# Design review: an antibody Fv against histidine-rich glycoprotein

Target, the cystatin domain of human histidine-rich glycoprotein (residues unprefixed): VSPTDCSAVEPEAEKALDLINKRRRDGYLFQLLRIADAHLDRVENTTVYYLVLDVQESDCSVLSRKYWNDCEPPDSRRPSEIVIGQCKVIATRHSHESQDLRVIDFNCTTSSVSSALA

Starting Fv (heavy chain H:, light chain L:, each numbered sequentially): VH: QVQLVQSGAEVKKPGASVKVSCKAFGYTYTLVFYHWVRQAPGQGLEWVGWILPKQGITNYAQKFQGRVTMTRDTSISTAYMELSRLRSDDTAVYYCAREKGISASEGGMAYWGQGTMVTVSS VL: DIQMTQSPSSVSASVGDRVTIACRASQSINKHLNWYQQRPGKAPQLLIYAASNLQSGVPSRFSGSGSGTDFTLTINSLQPEDFATYYCQQSYSLKTTFGGGTKLEIK

In silico complex, binder last:
Amino acid sequence: VSPTDCSAVEPEAEKALDLINKRRRDGYLFQLLRIADAHLDRVENTTVYYLVLDVQESDCSVLSRKYWNDCEPPDSRRPSEIVIGQCKVIATRHSHESQDLRVIDFNCTTSSVSSALA
Amino acid sequence: QVQLVQSGAEVKKPGASVKVSCKAFGYTYTLVFYHWVRQAPGQGLEWVGWILPKQGITNYAQKFQGRVTMTRDTSISTAYMELSRLRSDDTAVYYCAREKGISASEGGMAYWGQGTMVTVSS
Amino acid sequence: DIQMTQSPSSVSASVGDRVTIACRASQSINKHLNWYQQRPGKAPQLLIYAASNLQSGVPSRFSGSGSGTDFTLTINSLQPEDFATYYCQQSYSLKTTFGGGTKLEIK
């Protein structure tokens, strides 16, 4: 399946990140920075999304039960507190219930901006 | 259509600060980077940083870290860049520019403001 | 930071010529390379995004190619309005960078 315009999957990326955040048990909720890559595959009545999401930790604990859109970023004057990461995600949606996005698998990696020393 | 309109030219003395605004028309809530890019007379383009307006997330070029602050007021669709402790080599045209879309493959800056000349002289 | 190197720094050509401008990244940026045209006294304008895609309204005489570290902007059949400075820019990293520019002068 050819890559499509990644902006067409913005709602799915946002929902996938919300679902990933709900499965995390410590640290801070991830906020979506951009969609690094997206591919779609259609199998029968199911669309499969392969997403790579660039993310940054917000100021909200994962225990806050907030939606990541409602969170503030860390203070940019303290760059050592900024944690940037990337989540690789596989998600599915069945044709008749668009709000039924399911995250099948995900893997997120993170690093502190200061620890990266770039 | 997206249109970016910037505040007018500024003349400053060394040591002062300047705050440039960039108002978006046709602006809606999106996860799209707004960049600030400057160009000294006769020189190339230099990236200063970006802001992601929905959450206020920022990222600055290392050269400007500690001297630049980017903010926004979503109620009037306006982004701001403030540069402090100005020196003569900060004399440049400062542009705001919005990326084409949310994806990395859409990271081209499709919409540009008209530029704001900031002159720093004693 | 990812360094972007453009060559040549300037080029003189005649109307109707084919012009090629190169851009090299210090590490792989996949296809996340954009090209801009800047006419004197004007803001830059996006020409090419994602290495090879023409932005809306850009004439088909402009084309881009490359991936990884080596990229090329080509102008087929140069027109008088193409007299400008051209910049490449990588959008692979969250810290984007521009090339130094190539000034295209008409003989």

Every structure and outcome here was predicted computationally, and none was measured in a laboratory.

## Design 1

The mutations were H:Ser105→Trp and L:Ser93→Tyr. H:Ser105 had no stable target contact, and L:Ser93 only grazed Arg34.

The design ranked better than the start, and both mutations were kept. H:Trp105 lay against Pro3 and hydrogen-bonded to Asp37, while L:Tyr93 met Ala116. The rings probably reached surface that the serines could not, though neither was tried alone.

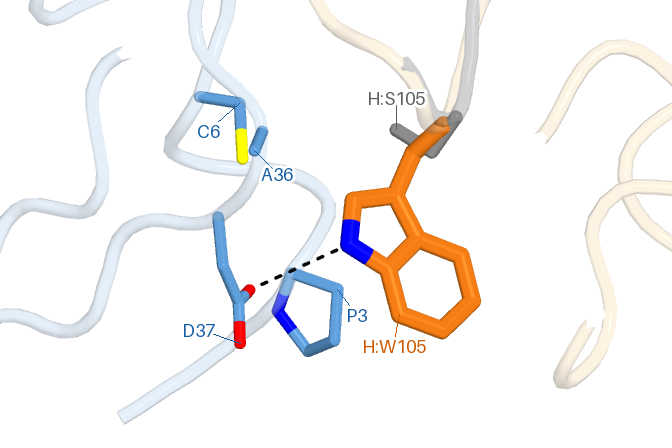
H:Ser105→Trp, with the old side chain gray, the new one orange, and target Pro3, Cys6, Ala36 and Asp37 blue. In every panel, a dashed line is a polar contact in that particular model; only those that persist from model to model count as bonds in the text.

## Design 2

This design combined H:Gln55→Trp, H:Ile102→Tyr and H:Trp105→Lys. H:Gln55 had hydrogen-bonded to the backbone of Trp68, Asn69 and Cys71. H:Ile102 had touched Glu10 and Arg34 and shared a backbone hydrogen bond with Ile35, while H:Trp105 contacted Pro3 and Asp37.

It ranked worse than design 1 and was dropped. The Fv docked differently, with H:Trp55 against Glu14 and Trp68 and the other new residues hardly engaged. Losing the backbone pairing with Ile35 may have contributed.

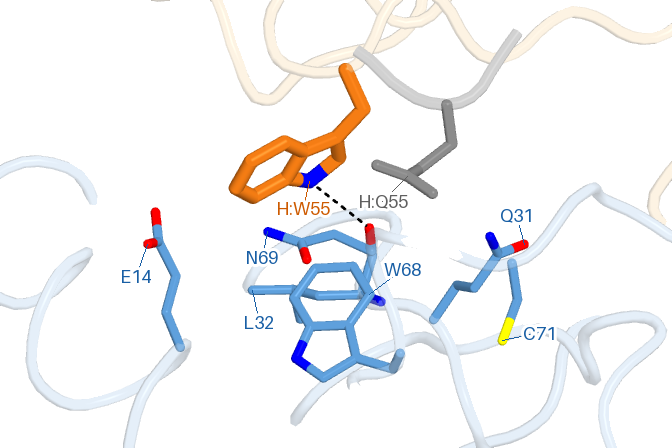
H:Gln55→Trp with target Glu14, Leu32, Trp68 and Asn69.

## Design 3

H:Leu52→Met and H:Ile57→Trp came with L:Tyr93→Val. Both heavy-chain residues had rested on Leu33, with H:Ile57 also reaching Gln31 and Pro73, and L:Tyr93 had touched Ala116.

The result ranked far worse, and the Fv could not be placed reliably. Tryptophan may have crowded the Leu33 patch, but no dependable contacts showed the cause.

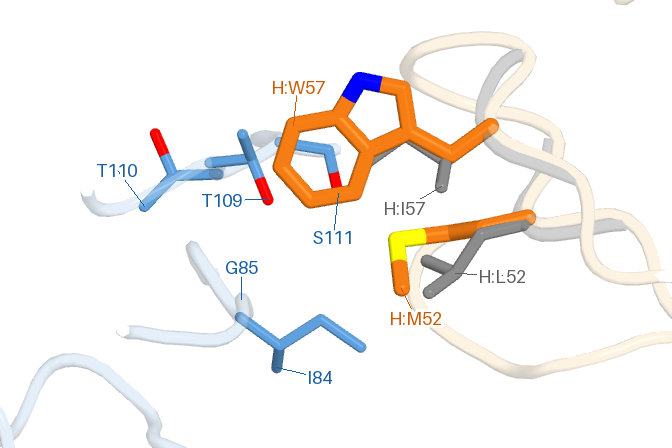
H:Ile57→Trp and H:Leu52→Met, binders superimposed, with target Ile84, Gly85 and Thr110.

## Design 4

H:Gln55→Leu replaced the amide bonded to the backbone around Asn69, and H:Ser103→Phe enlarged a residue touching Cys6.

Together they ranked worse, so design 1 stood. H:Leu55 touched Trp68 and Asn69, H:Phe103 covered Cys6 and Ile35, and H:Trp105 left Pro3. Leucine's side chain cannot hydrogen-bond, which may have outweighed the added packing.

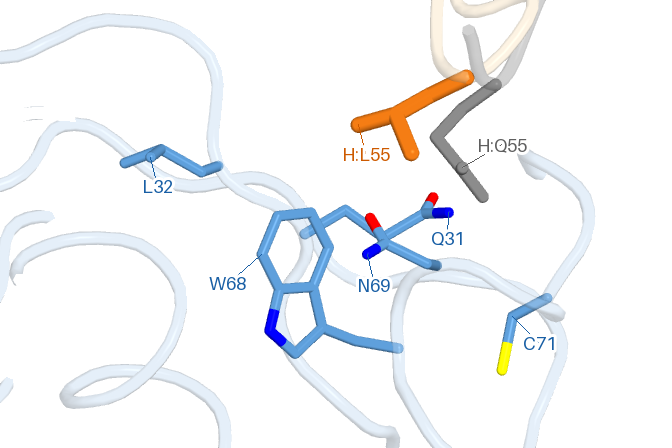
H:Gln55→Leu with target Gln31, Trp68, Asn69 and Cys71.

## Design 5

H:Glu106→Ser was paired with L:Tyr93→Val. The glutamate had hydrogen-bonded to Ser7, and the tyrosine had lain against Ala116.

This pair ranked far worse and gave no trustworthy complex. Sharing L:Val93 with design 3 made the lost tyrosine a suspect, although neither design isolated it.

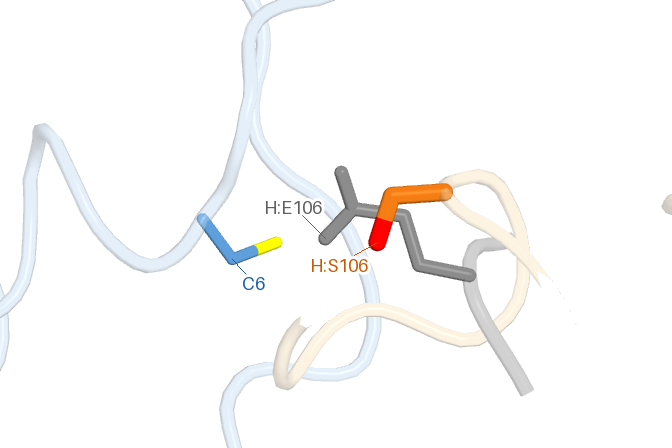
H:Glu106→Ser, binders superimposed, with target Cys6.

## Design 6

Next came H:Phe33→Asp and H:Ala104→Gln. H:Phe33 had covered Leu33 and Arg34, while H:Ala104 sat against Arg34 and Ala36, its backbone bonded to that of Ile35.

The design ranked far worse, with its docking unresolved. A charge beside Leu33 could have been costly, as could a longer side chain where the backbones met.

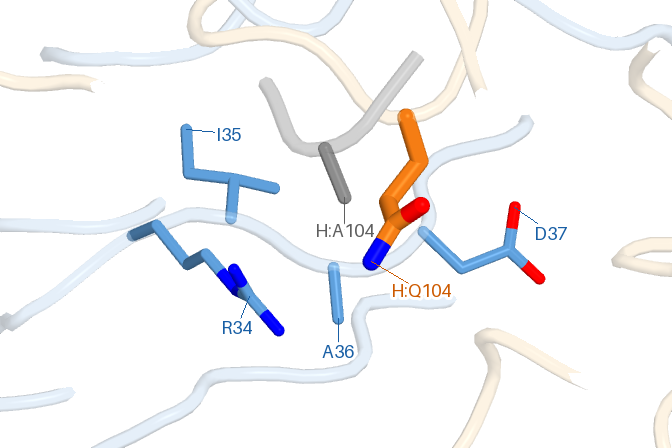
H:Ala104→Gln with target Arg34, Ile35, Ala36 and Asp37.

## Design 7

The mutations were H:Leu52→Ile, H:Lys54→Arg and H:Glu106→Leu. The old residues had, respectively, touched Leu33, formed a salt bridge with Glu14 and hydrogen-bonded to Ser7.

The ranking was about the same, leaving design 1 the best design so far. H:Ile52 retained Leu33, H:Arg54 only brushed Glu14 and Asn69, and H:Leu106 found Pro3. The lost polar contacts seemed dispensable, or were offset by new ones.

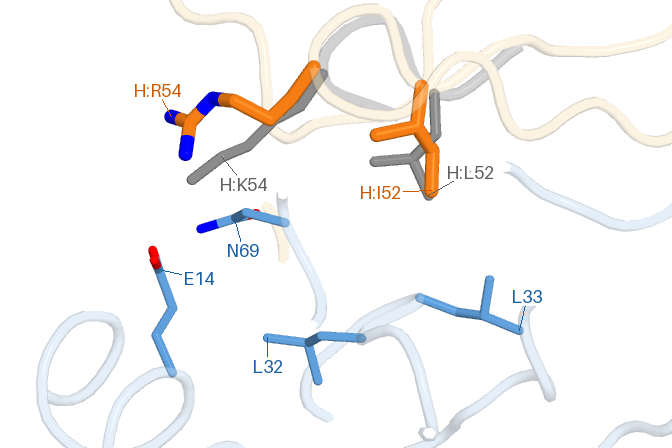
H:Leu52→Ile and H:Lys54→Arg with target Glu14, Leu33 and Asn69.

## Design 8

H:Leu31→Arg, H:Gln55→Leu and L:His32→Tyr were made together. H:Leu31 had lain against Glu10 and Glu14, H:Gln55 had bonded to the backbone around Asn69, and L:His32 had no consistent partner.

This design ranked better, and all three were carried forward. H:Arg31 formed a salt bridge with Glu14 and hydrogen-bonded to the backbone of Leu32 and Leu33. H:Leu55 touched Gln31 and Asn69, while L:Tyr32 skimmed Ala36 and Asp37. Arginine plausibly suited the acidic patch better than leucine had, though the gain belonged to the whole set.

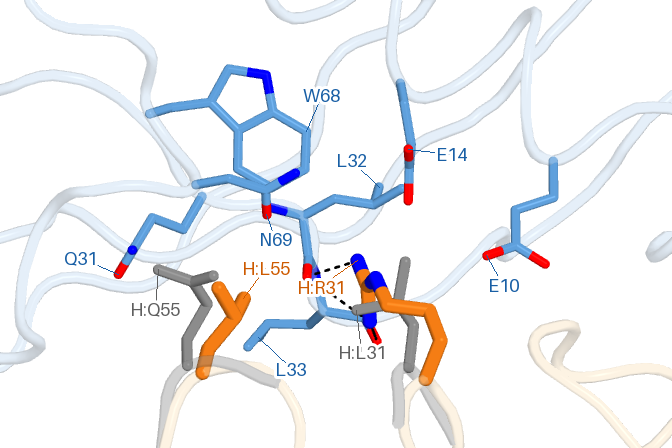
H:Gln55→Leu and H:Leu31→Arg with target Glu14, Gln31, Leu32, Leu33 and Asn69.

## Design 9

This design introduced H:Tyr29→Ser, H:Phe33→Met and H:Trp105→Ser. H:Tyr29 had hydrogen-bonded to Glu10, H:Phe33 had covered Leu33 and Arg34, and H:Trp105 had touched Pro3.

It ranked worse than design 8 and was discarded. Neither serine held a contact, and H:Met33 scarcely reached Leu33. Removing three rings probably cost too much packing.

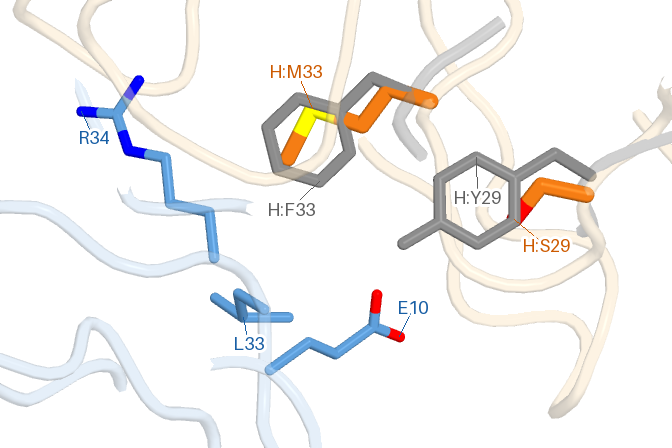
H:Phe33→Met and H:Tyr29→Ser with target Glu10, Leu33 and Arg34.

## Design 10

H:Phe33→Ile changed the residue over Leu33 and Arg34, and L:Tyr32→Phe changed one lightly touching Ala36 and Asp37.

The pair ranked far worse. Neither new residue kept a stable contact, and H:Arg31 exchanged its bonds to the target backbone for other partners. Isoleucine may have lacked the flat ring's reach, but the missing tyrosine hydroxyl could also have mattered.

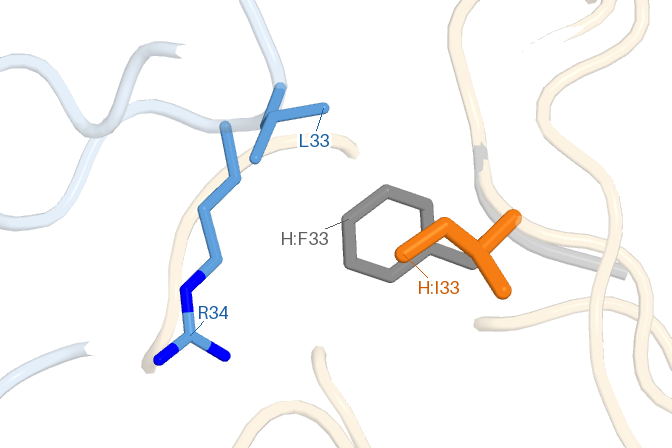
H:Phe33→Ile with target Leu33 and Arg34.

## Design 11

H:Ser103→Phe was made alone, at a serine that touched Cys6 and Ile35.

It ranked better than design 8 and became the best design so far. The ring kept both contacts and added Val9, apparently filling a hydrophobic patch between helix and strand. H:Trp105 shifted from Pro3 to Asp37. The result cast suspicion on H:Leu55 in design 4, although the backgrounds differed.

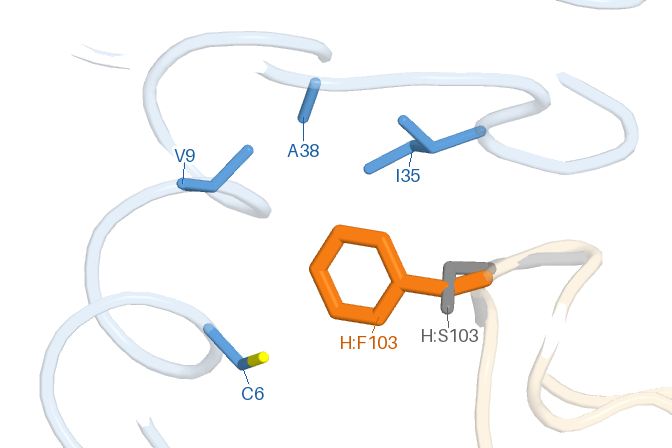
H:Ser103→Phe with target Cys6, Val9, Ile35 and Ala38.

## Design 12

L:Ser91→Trp altered a residue whose backbone had hydrogen-bonded to Arg34.

Against design 11, this single mutation ranked far worse. Tryptophan leaned on Arg34 without that bond, and H:Tyr29 and H:Arg31 lost their bonds to Glu10 and Leu32, respectively. Its bulk probably disturbed the fit well beyond its own position.

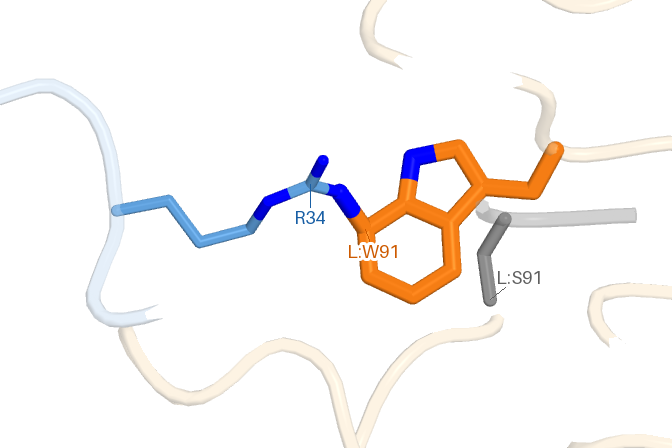
L:Ser91→Trp with target Arg34.

## Design 13

H:Arg31→Leu was combined with H:Thr58→Glu. The arginine had engaged Glu14 and the backbone of Leu32 and Leu33, whereas the threonine only grazed Ser76.

The design ranked far worse, and no reliable arrangement emerged. Losing the arginine's polar contacts was a plausible cause, though the added glutamate could not be excluded.

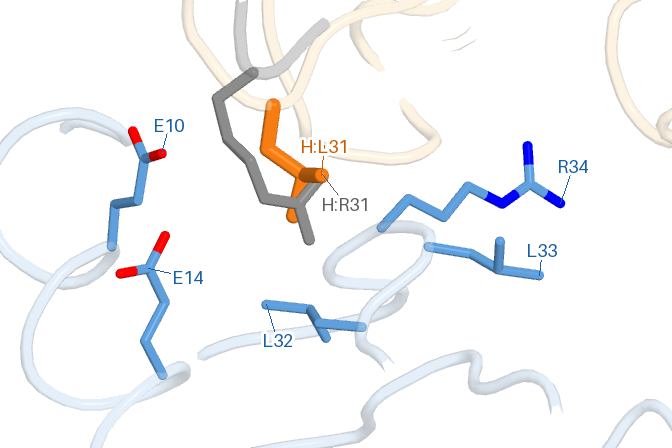
H:Arg31→Leu with target Glu10, Glu14, Leu32 and Leu33.

## Design 14

H:Ile102→Arg replaced a residue that touched Glu10, Arg34 and Ile35 and paired with the Ile35 backbone.

It ranked about level with design 11, which was retained. H:Arg102 preserved the backbone bond and gained a salt bridge with Glu14, but H:Arg31 lost its bonds to Leu32 and Leu33. The two arginines may have competed for one acidic patch, cancelling any gain.

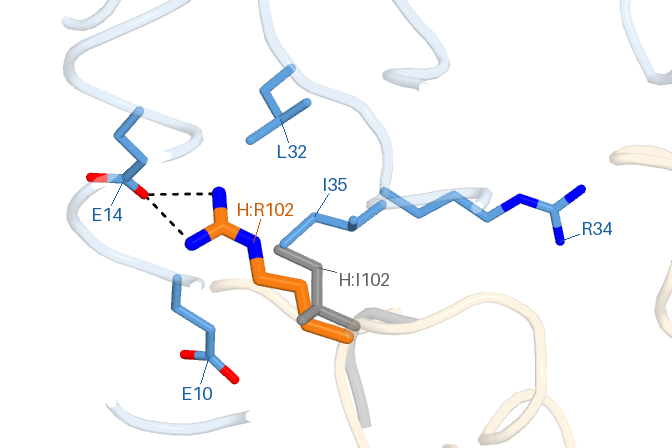
H:Ile102→Arg with target Glu10, Glu14, Arg34 and Ile35.

## Design 15

The mutations were H:Arg31→Tyr, H:Phe103→Trp and L:Tyr93→Phe. H:Arg31 had held Glu14, Leu32 and Leu33; H:Phe103 had covered Cys6, Val9 and Ile35; and L:Tyr93 by then lay against Leu117.

The combination ranked far worse, with placement too uncertain to interpret. The lost charge, the larger ring or the missing hydroxyl could each have been responsible.

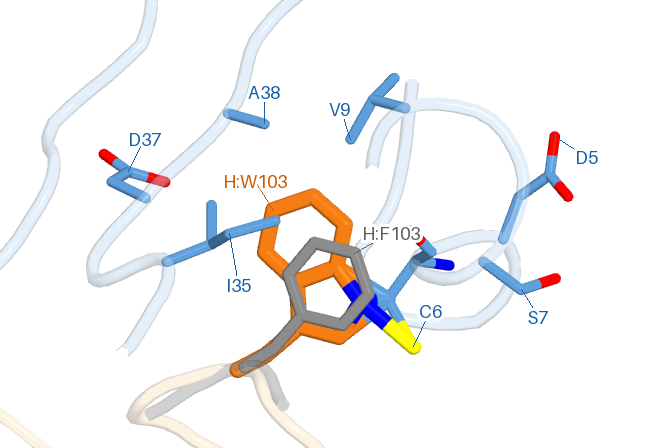
H:Phe103→Trp with target Cys6, Val9, Ile35 and Asp37.

## Design 16

H:Arg31→Leu and H:Trp105→Ser restored two starting residues. The arginine had bonded to Glu14, Leu32 and Leu33, and the tryptophan had rested on Asp37.

This reversion ranked far worse. H:Leu31 kept only its packing against Leu32, and H:Ser105 had no lasting contact. A salt bridge from H:Lys54 to Glu14 apparently could not make up for the combined loss.

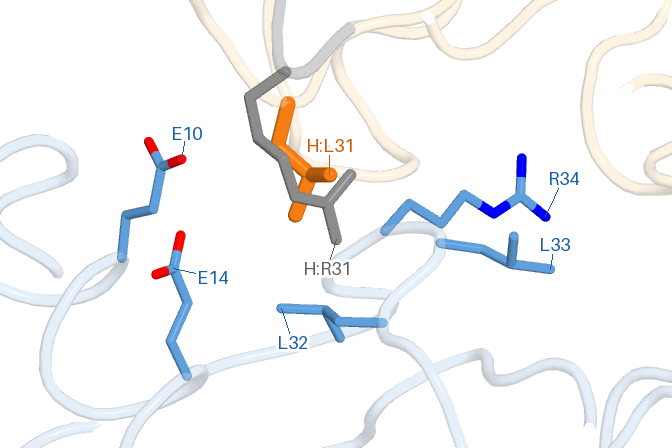
H:Arg31→Leu with target Glu14, Leu32, Leu33 and Arg34.

## The best design

Design 11 was the best overall and ranked far better than the start. It carried H:Leu31→Arg, H:Gln55→Leu, H:Ser103→Phe, H:Ser105→Trp, L:His32→Tyr and L:Ser93→Tyr, and its interface was predicted with confidence.

Final sequence: VH: QVQLVQSGAEVKKPGASVKVSCKAFGYTYTRVFYHWVRQAPGQGLEWVGWILPKLGITNYAQKFQGRVTMTRDTSISTAYMELSRLRSDDTAVYYCAREKGIFAWEGGMAYWGQGTMVTVSS VL: DIQMTQSPSSVSASVGDRVTIACRASQSINKYLNWYQQRPGKAPQLLIYAASNLQSGVPSRFSGSGSGTDFTLTINSLQPEDFATYYCQQSYYLKTTFGGGTKLEIK

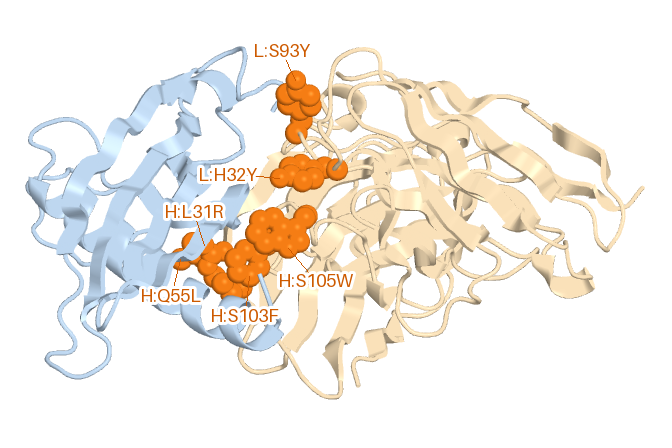
The final complex, with the target pale blue, the binder pale orange and the mutated side chains as orange spheres.

## What this target wants from a binder

The predictions favored a binder centered on the target strand around Leu33, Arg34 and Ile35. The backbones of H:Ile102 and H:Ala104 paired with Ile35, and those of L:Ser91 and L:Tyr92 bonded to Arg34. Hydrophobic H:Phe33, H:Ile57 and L:Leu94 covered Leu33.

Around that core, they favored phenylalanine at H:103 against Cys6, Val9 and Ile35, the only gain isolated by a single mutation. Combined mutations supported arginine at H:31 facing Glu14, tryptophan at H:105 near Asp37 and tyrosine at L:93 near Ala116 and Leu117.

The clearest thing to avoid was tryptophan at L:91. Every design that replaced H:Arg31, H:Phe33, H:Trp105 or L:Tyr93 also ranked worse, always alongside other mutations. A second arginine near Glu14 brought no predicted benefit, while H:52, H:54 and H:106 tolerated one joint change.